# Swap by swap: a minibinder for an MmyB-like protein

The target is an MmyB-like transcription regulator ligand binding domain-containing protein.

Target sequence: MSDDERAYAFALSGYGVPLESPDESVTDGLRQLVEAMQPIPAYVRNTRFDILAWNPAIAELFVDYSQLAPHERNTLRLMFLYPPYRTLILNWEEMTRGLLAGFRAAMAQAPDKAPFLALVEDIAAHSEEFRQS

Starting minibinder: MEEEEEEETKEKLVQLIVDGKPYELVVFTRKSDGKPLKFVKVDPDESIDLDEGNPDDVIRAILRLFLEIL

Folding the sequences together gives this model.
Amino acid sequence: MSDDERAYAFALSGYGVPLESPDESVTDGLRQLVEAMQPIPAYVRNTRFDILAWNPAIAELFVDYSQLAPHERNTLRLMFLYPPYRTLILNWEEMTRGLLAGFRAAMAQAPDKAPFLALVEDIAAHSEEFRQS
Amino acid sequence: MEEEEEEETKEKLVQLIVDGKPYELVVFTRKSDGKPLKFVKVDPDESIDLDEGNPDDVIRAILRLFLEIL
């Protein structure tokens, strides 16, 4: 009776748990860093690959992240669910392979895996290619 | 063949630790030589001296790393 329920209950902890946001002072500092790097395209992400700060040069290279909803500002999600990235990124397969390896490593080391699993479920619900990777 | 070395980009990853929490700075460079991508602006008066007056030791260390690629 309990093995199937344990697997299901184990998965439930990921559904409603948001990734912890940094303090505004940290976010302001990260934004200042990438703006000081102009004209070098740069952005900052956390361990789940949520995009926290970016500069105008990166927006011209890929996409203006301010035009995306906050939950869409995630590098892994963009690789699979934002079609223009497939043509903008010439080495898409190589870059995606590296991102997946880094994501798995970050999740393995995370004390709370729920935010990572929630992202996986979100992308998998919308991408057959992701489900097969 | 044509000159294709400047068309591809490569990510360069720099780990940041802020208040004990890890973040990752992602910087895009030219694949062929690892130098920073250069953007041409309509008004170029916004040039920035990356080595001067920077008050944050973390910012200076990161920028020096990427300037050494130039």
């Amino acid at each position: 009776m309990s093995d199937d329920e344990r697997a299901y209950a184990f998965a439930l902890s990921g559904y409603g748990v948001p990734l912890e946001s940094p303090d505004e002072s940290v976010t302001d500092g990260l934004r200042q860093l990438v703006e000081a790097m102009q004209p070098i395209p740069a952005y900052v992400r956390n361990t789940r690959f949520d995009i926290l700060a970016w500069n105008p040069a990166i927006a011209e290279l890929f996409v203006d992240y301010s035009q995306l909803a906050p939950h869409e500002r995630n590098t892994l999600r963009l690789m699979f669910l934002y079609p223009p990235y497939r043509t903008l990124i010439l080495n898409w397969e190589e870059m995606t392979r590296g991102l997946l390896a880094g994501f798995r490593a970050a999740m393995a080391q995370a004390p709370d895996k729920a935010p990572f699993l929630a992202l996986v479920e979100d992308i998998a619900a919308h991408s057959e290619e992701f489900r097969q990777s | 063949m044509e000159e294709e070395e400047e068309e591809e980009t490569k990510e360069k990853l720099v780990q940041l630790i802020v208040d004990g929490k890890p973040y990752e700075l992602v910087v895009f460079t030219r694949k062929s030589d690892g130098k920073p991508l250069k953007f041409v602006k309509v008004d170029p008066d916004e040039s920035i001296d990356l080595d001067e007056g920077n008050p944050d030791d973390v910012i200076r260390a990161i920028l020096r790393l990427f300037l050494e690629i130039l």

Every structure and binding outcome here is a computed prediction, not a laboratory measurement.

## Mutant 1: L25W

Q: How does L25W affect the predicted favourability of binding?

A: It drops sharply. Binder Leu25, on strand 2, rests against target Leu33, Met37 and Val44. With tryptophan there, the binder cannot be placed confidently, probably because the double ring is too bulky for this hydrophobic patch. The starting design remains the incumbent, the best so far and the base for the next swap.

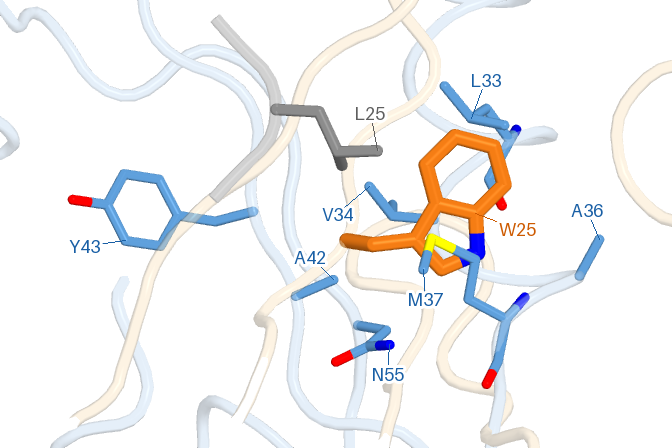
L25W laid onto the earlier pose near target Leu33, Val34 and Met37, with the old side chain gray, the new one orange and target residues blue. These views use one predicted model apiece and draw its polar contacts as dashes; only those that persist from model to model count as bonds in the text.

## Mutant 2: E7Q

Q: Does E7Q weaken or strengthen the binder's modelled grip?

A: Neither, it is essentially unchanged. Binder Glu7, in a loop, only grazes target Leu90. Neutral glutamine packs against that leucine, but the contact seems to add little, and the incumbent stays.

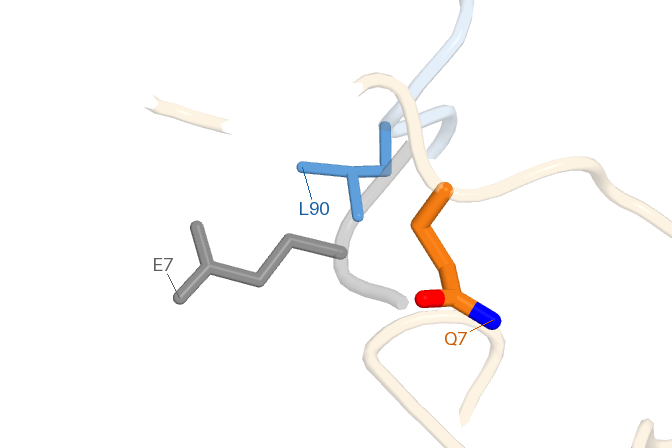
E7Q beside target Leu90, with the old binder laid onto the new pose.

## Mutant 3: D19I

Q: Does D19I raise predicted binding?

A: It doesn't; it lowers it. Binder Asp19 barely reaches target Val26, yet isoleucine leaves the binding position uncertain. So faint a contact hardly explains the loss. Aspartate often suits tight turns and may help shape this loop. It stays.

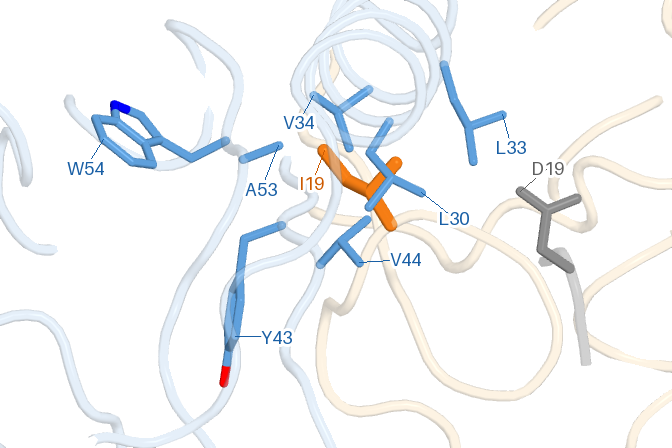
D19I laid onto the earlier pose, with target Leu30, Leu33 and Val44.

## Mutant 4: L63P

Q: Would L63P be worth keeping for binding purposes?

A: No, predicted binding declines. Binder Leu63, in the helix, has no steady target contact, but the mutant yields no reliable complex. Proline cannot donate a backbone hydrogen bond, so it probably disrupts the helix.

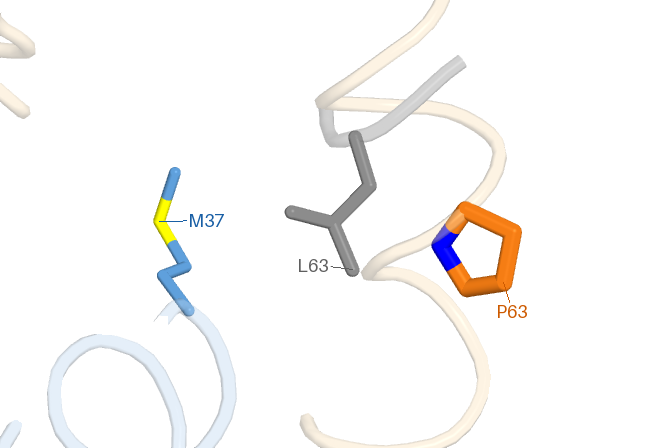
L63P with target Met37.

## Mutant 5: P36R

Q: Does P36R show enhanced predicted affinity over the incumbent?

A: Yes, greatly enhanced. Binder Pro36, on strand 3, lies against target Ile40, whereas Arg36 meets target Leu90 in a shifted pose. Binder Leu16 gains target Leu33, binder Tyr23 gains target Val44, and binder Val18 trades target Val26 for Leu30.

The arginine forms no salt bridge, so the benefit may come from better hydrophobic packing and from ridding a strand of proline. P36R is carried forward.

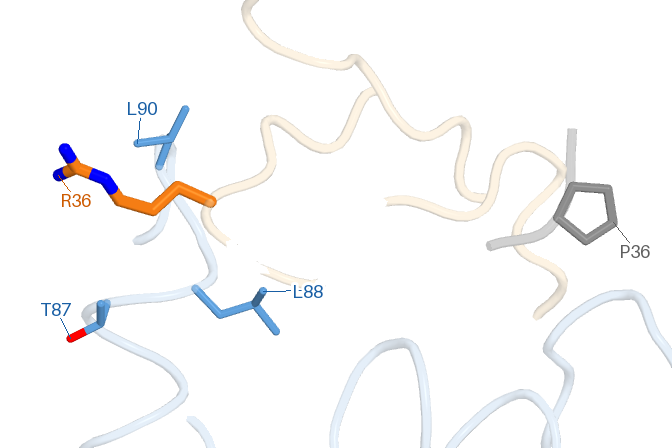
P36R with target Thr87, Leu88 and Leu90, the old binder laid onto the new pose.

## Mutant 6: L50I

Q: What does L50I do to the computed favourability of binding?

A: It goes up. Binder Leu50, on strand 4, has no lasting target contact, while Ile50 brushes target Leu33. Binder Leu25 also regains its packing against that leucine. Isoleucine branches close to the backbone and favors strands, which may help settle this region. L50I joins the incumbent.

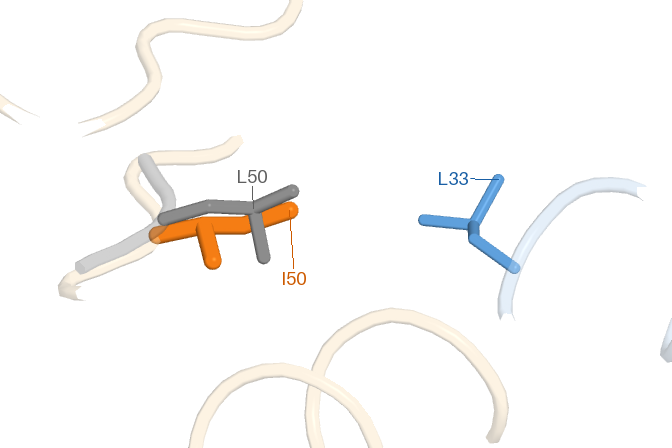
L50I beside target Leu33.

## Mutant 7: I17R+L37I+F39P

Q: Does I17R+L37I+F39P loosen or tighten the predicted grip?

A: It tightens it. Beforehand, on strand 3, binder Leu37 packs against target Leu61 and Leu88 and forms backbone hydrogen bonds with target Leu88 and Leu90. Binder Phe39 covers target Phe62, Ile89 and Met95, and its backbone bonds to target Asn91.

Afterwards, binder Ile37 takes over target Ile89, Met95 and Asn91, Pro39 has no steady contact, and binder Lys35 supplies the backbone bond to target Leu90. The strand appears to slide by two residues. Some packing is lost elsewhere, including binder Val27 against target Met37, and binder position 17, on strand 1, has no steady partner either way. No single swap can take the credit, and all three are carried forward.

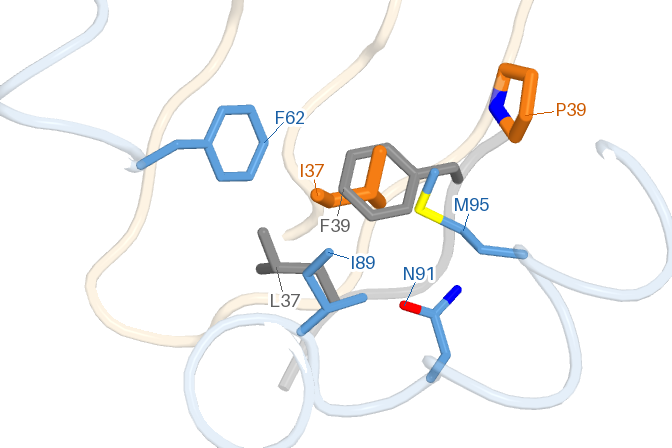
L37I+F39P with target Phe62, Ile89, Asn91 and Met95, the old binder laid onto the new pose.

## Mutant 8: V58S

Q: Is V58S expected to raise binding?

A: No, it lowers it. Binder Val58, in the helix, leans on target Gln32, and small, polar serine loses that contact. The pose shifts, and binder Phe28 stops packing against target Pro41 and Leu61. Valine may help seat the helix, and it stays.

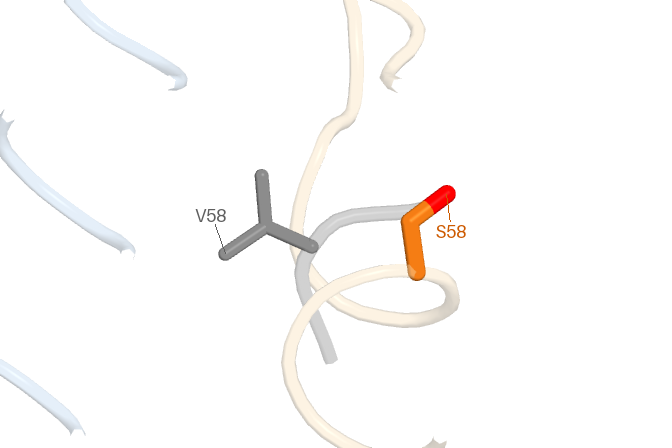
V58S with the old binder laid onto the new pose and no target residue close enough to draw.

## Mutant 9: V26L

Q: If V26L were adopted, would it be worth keeping?

A: No, modelled binding declines. On binder strand 2, both residues form a backbone bond with target Tyr43 and pack against target Tyr43 and Arg45. With leucine, however, binder Glu24 loses packing with target Arg45, as does binder Phe28 with target Pro41. Compact, strand-favoring valine may keep its neighbours better aligned.

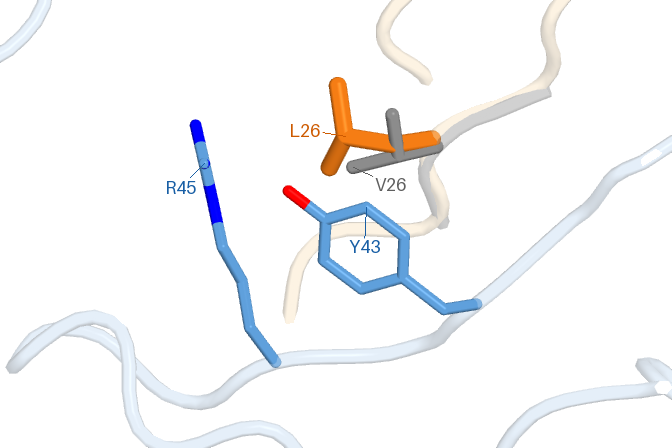
V26L with target Tyr43 and Arg45.

## Mutant 10: P55L

Q: Is computed affinity enhanced in the P55L mutant?

A: No, it is greatly diminished. Binder Pro55, in the helix, has no regular target partner. Leucine reaches target Gln32, but the pose shifts, and binder Leu16, Val18 and Phe28 lose target Leu33, Leu30 and Leu61 respectively. New contacts, such as binder Ile59 with target Leu33, apparently fail to compensate. The incumbent stays.

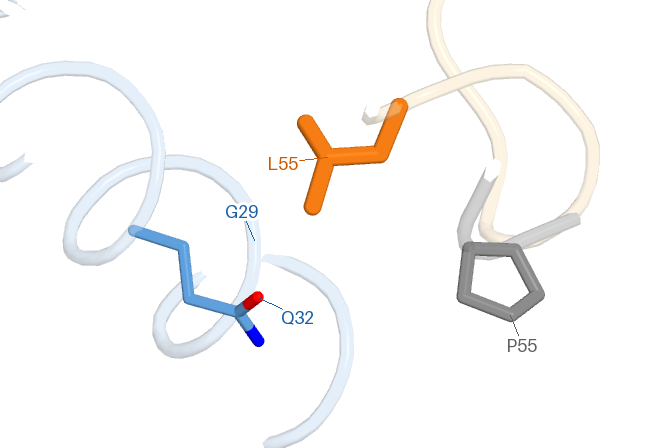
P55L with target Gly29 and Gln32, the old binder laid onto the new pose.

## Mutant 11: Y23F

Q: How is the predicted favourability of binding affected by Y23F?

A: It is about the same. Binder Tyr23, on strand 2, touches target Glu24, Leu30, Val44, Asn46 and Leu52. Phenylalanine keeps all but the glutamate, suggesting that the ring matters more than the hydroxyl. The incumbent keeps tyrosine.

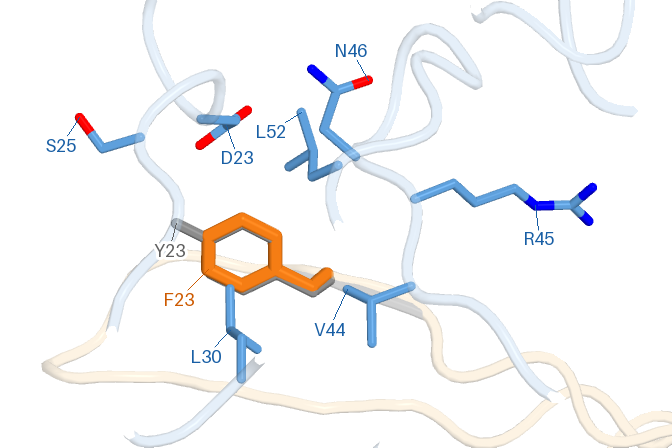
Y23F with target Leu30, Val44, Asn46 and Leu52.

## Mutant 12: D43Y

Q: Does D43Y weaken or strengthen the computed grip?

A: Neither, it barely changes. In this binder loop, neither aspartate nor tyrosine holds a target contact. Elsewhere, binder Ile37 gains backbone bonds with target Leu88 and Leu90, binder Lys35 loses its bond to the latter, and binder Phe28 loses some packing. These changes may cancel out, and the incumbent stays.

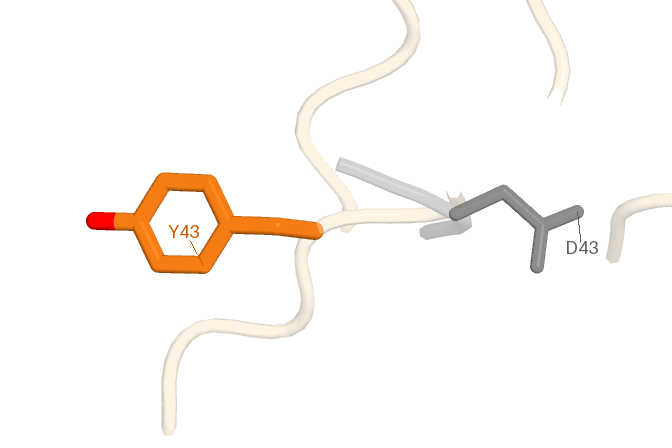
D43Y with the old binder laid onto the new pose and no target residue near enough to show.

## Mutant 13: V58H

Q: Does V58H raise modelled binding?

A: It doesn't; it lowers it. Histidine in the binder's helix contacts target Gly29 in place of valine's partner, Gln32, while binder Val27 picks up target Met37. As with serine, losing the glutamine contact may be the cost. Valine stays.

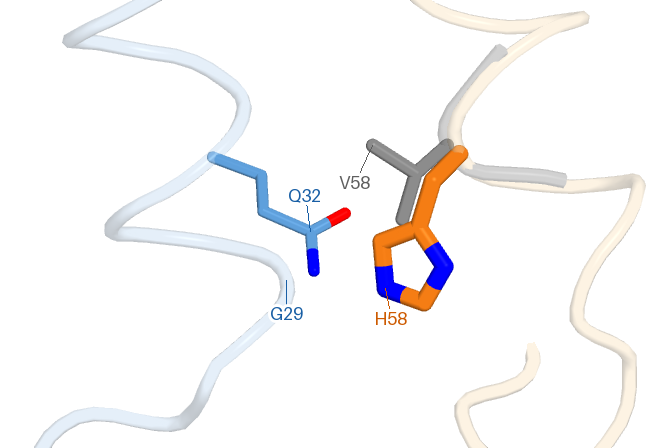
V58H with target Gly29 and Gln32.

## Mutant 14: E11D+F28L+I62P

Q: Would E11D+F28L+I62P be worth adopting?

A: No, predicted binding declines steeply. In the incumbent, binder Glu11 on strand 1 only skims target Tyr43, Arg45 and Met95. Binder Phe28 on strand 2 nestles among target Pro41, Tyr43, Ile58, Leu61 and Phe62, and binder Ile62 in the helix meets target Ala36.

The mutant has no dependable pose. Losing the aromatic ring and putting proline in the helix are both plausible causes, but the swaps cannot be separated here.

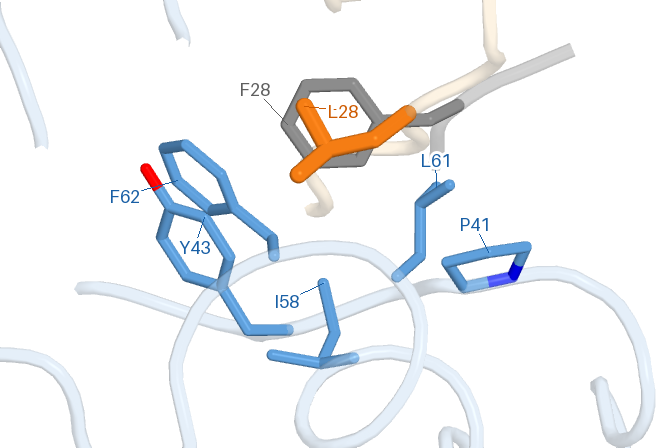
F28L with target Pro41, Tyr43, Ile58, Leu61 and Phe62.

## Mutant 15: V58A

Q: Does V58A improve on the incumbent's predicted affinity?

A: No, it diminishes it. Alanine loses binder Val58's contact with target Gln32. Binder Ile50 and Glu52 gain contacts, but binder Lys35 and Ile37 lose hydrogen bonds to target Leu90 and Asn91. Alanine is nonpolar and suits helices, so valine's advantage over all three replacements probably lies in its size and shape. The incumbent stays.

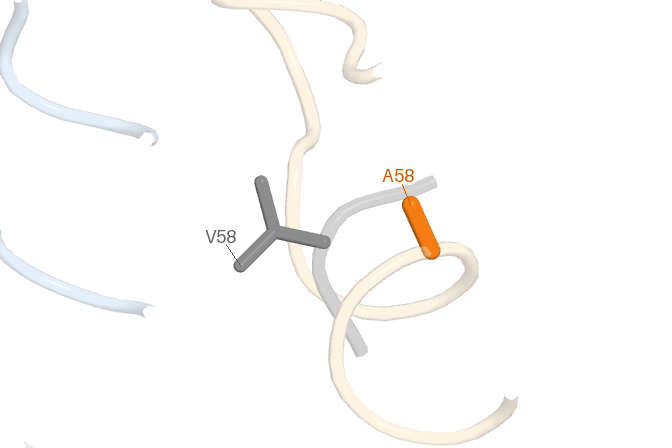
V58A with the old binder laid onto the new pose and no target residue within drawing range.

## Mutant 16: L70R

Q: How does L70R change the modelled favourability of binding?

A: It goes down. Leu70, the binder's last residue, lightly touches target Ile40. Arginine loses that touch, while binder Val18 gains target Thr27. A nonpolar residue may suit this spot, though such small changes do not fully explain the result. Leucine stays.

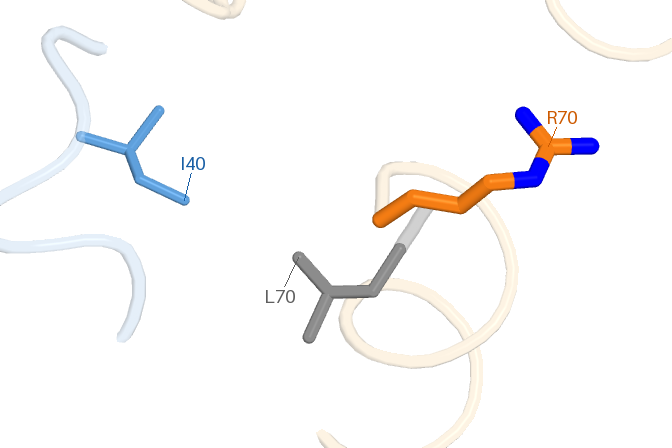
L70R with target Ile40.

## Mutant 17: E52K

Q: Is E52K predicted to weaken or strengthen the grip?

A: It weakens it greatly. Binder Glu52, in a loop, packs against target Thr27 and hydrogen bonds to it and to the backbone of target Gly29. Lysine instead forms a salt bridge with target Asp23 and touches target Val26, while binder Val18 loses target Leu30. Lysine's charged amine cannot accept hydrogen bonds as glutamate does, and the salt bridge seems a poor substitute. The incumbent stays.

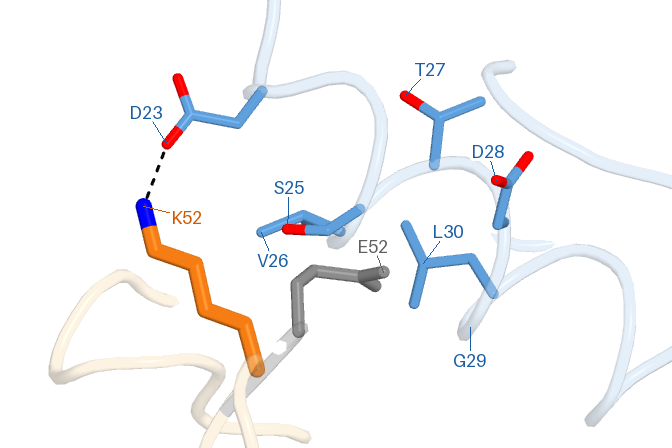
E52K with target Asp23, Val26, Thr27 and Gly29.

## What this target wants

The best design comes from mutant 7 and carries I17R+P36R+L37I+F39P+L50I. It is predicted to bind far better than the start, with a confidently modelled interface.

Final sequence: MEEEEEEETKEKLVQLRVDGKPYELVVFTRKSDGKRIKPVKVDPDESIDIDEGNPDDVIRAILRLFLEIL

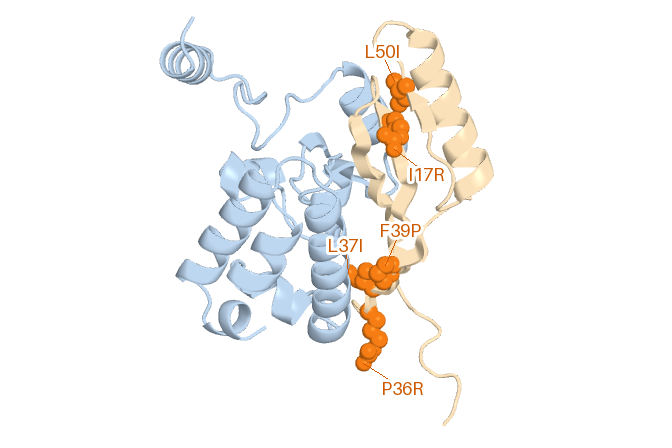
The final complex, with the target pale blue, the binder pale orange and side chains that differ from the start as orange spheres.

The predictions favor a binder strand that pairs with the target's own, with binder Glu24, Val26 and Phe28 forming backbone bonds to target Arg45, Tyr43 and Pro41. Along it, the best design has an acid at 24 to bridge with target Arg45, compact valine at 26, and a ring at 28 for the patch around target Leu61 and Phe62. Binder position 23 takes tyrosine or phenylalanine, while 25 favors leucine over tryptophan.

Around that strand, the predictions favor nonpolar cover for the target helix spanning Leu30 to Met37, supplied by binder Leu16, Val18, Ile50, Val58, Ile62, Leu65 and Phe66. Hydrogen bonds secure the flanks: binder Glu52 holds target Thr27 and Gly29, while the backbones of binder Lys35 and Ile37 hold target Leu90 and Asn91, with arginine favored over proline between them.

In the binder, the predictions argue against proline at 63, isoleucine at 19, leucine at 26 or 55, lysine at 52, arginine at 70, and smaller or polar replacements for Val58. They favor adding a contact only when the rest of the interface stays well seated.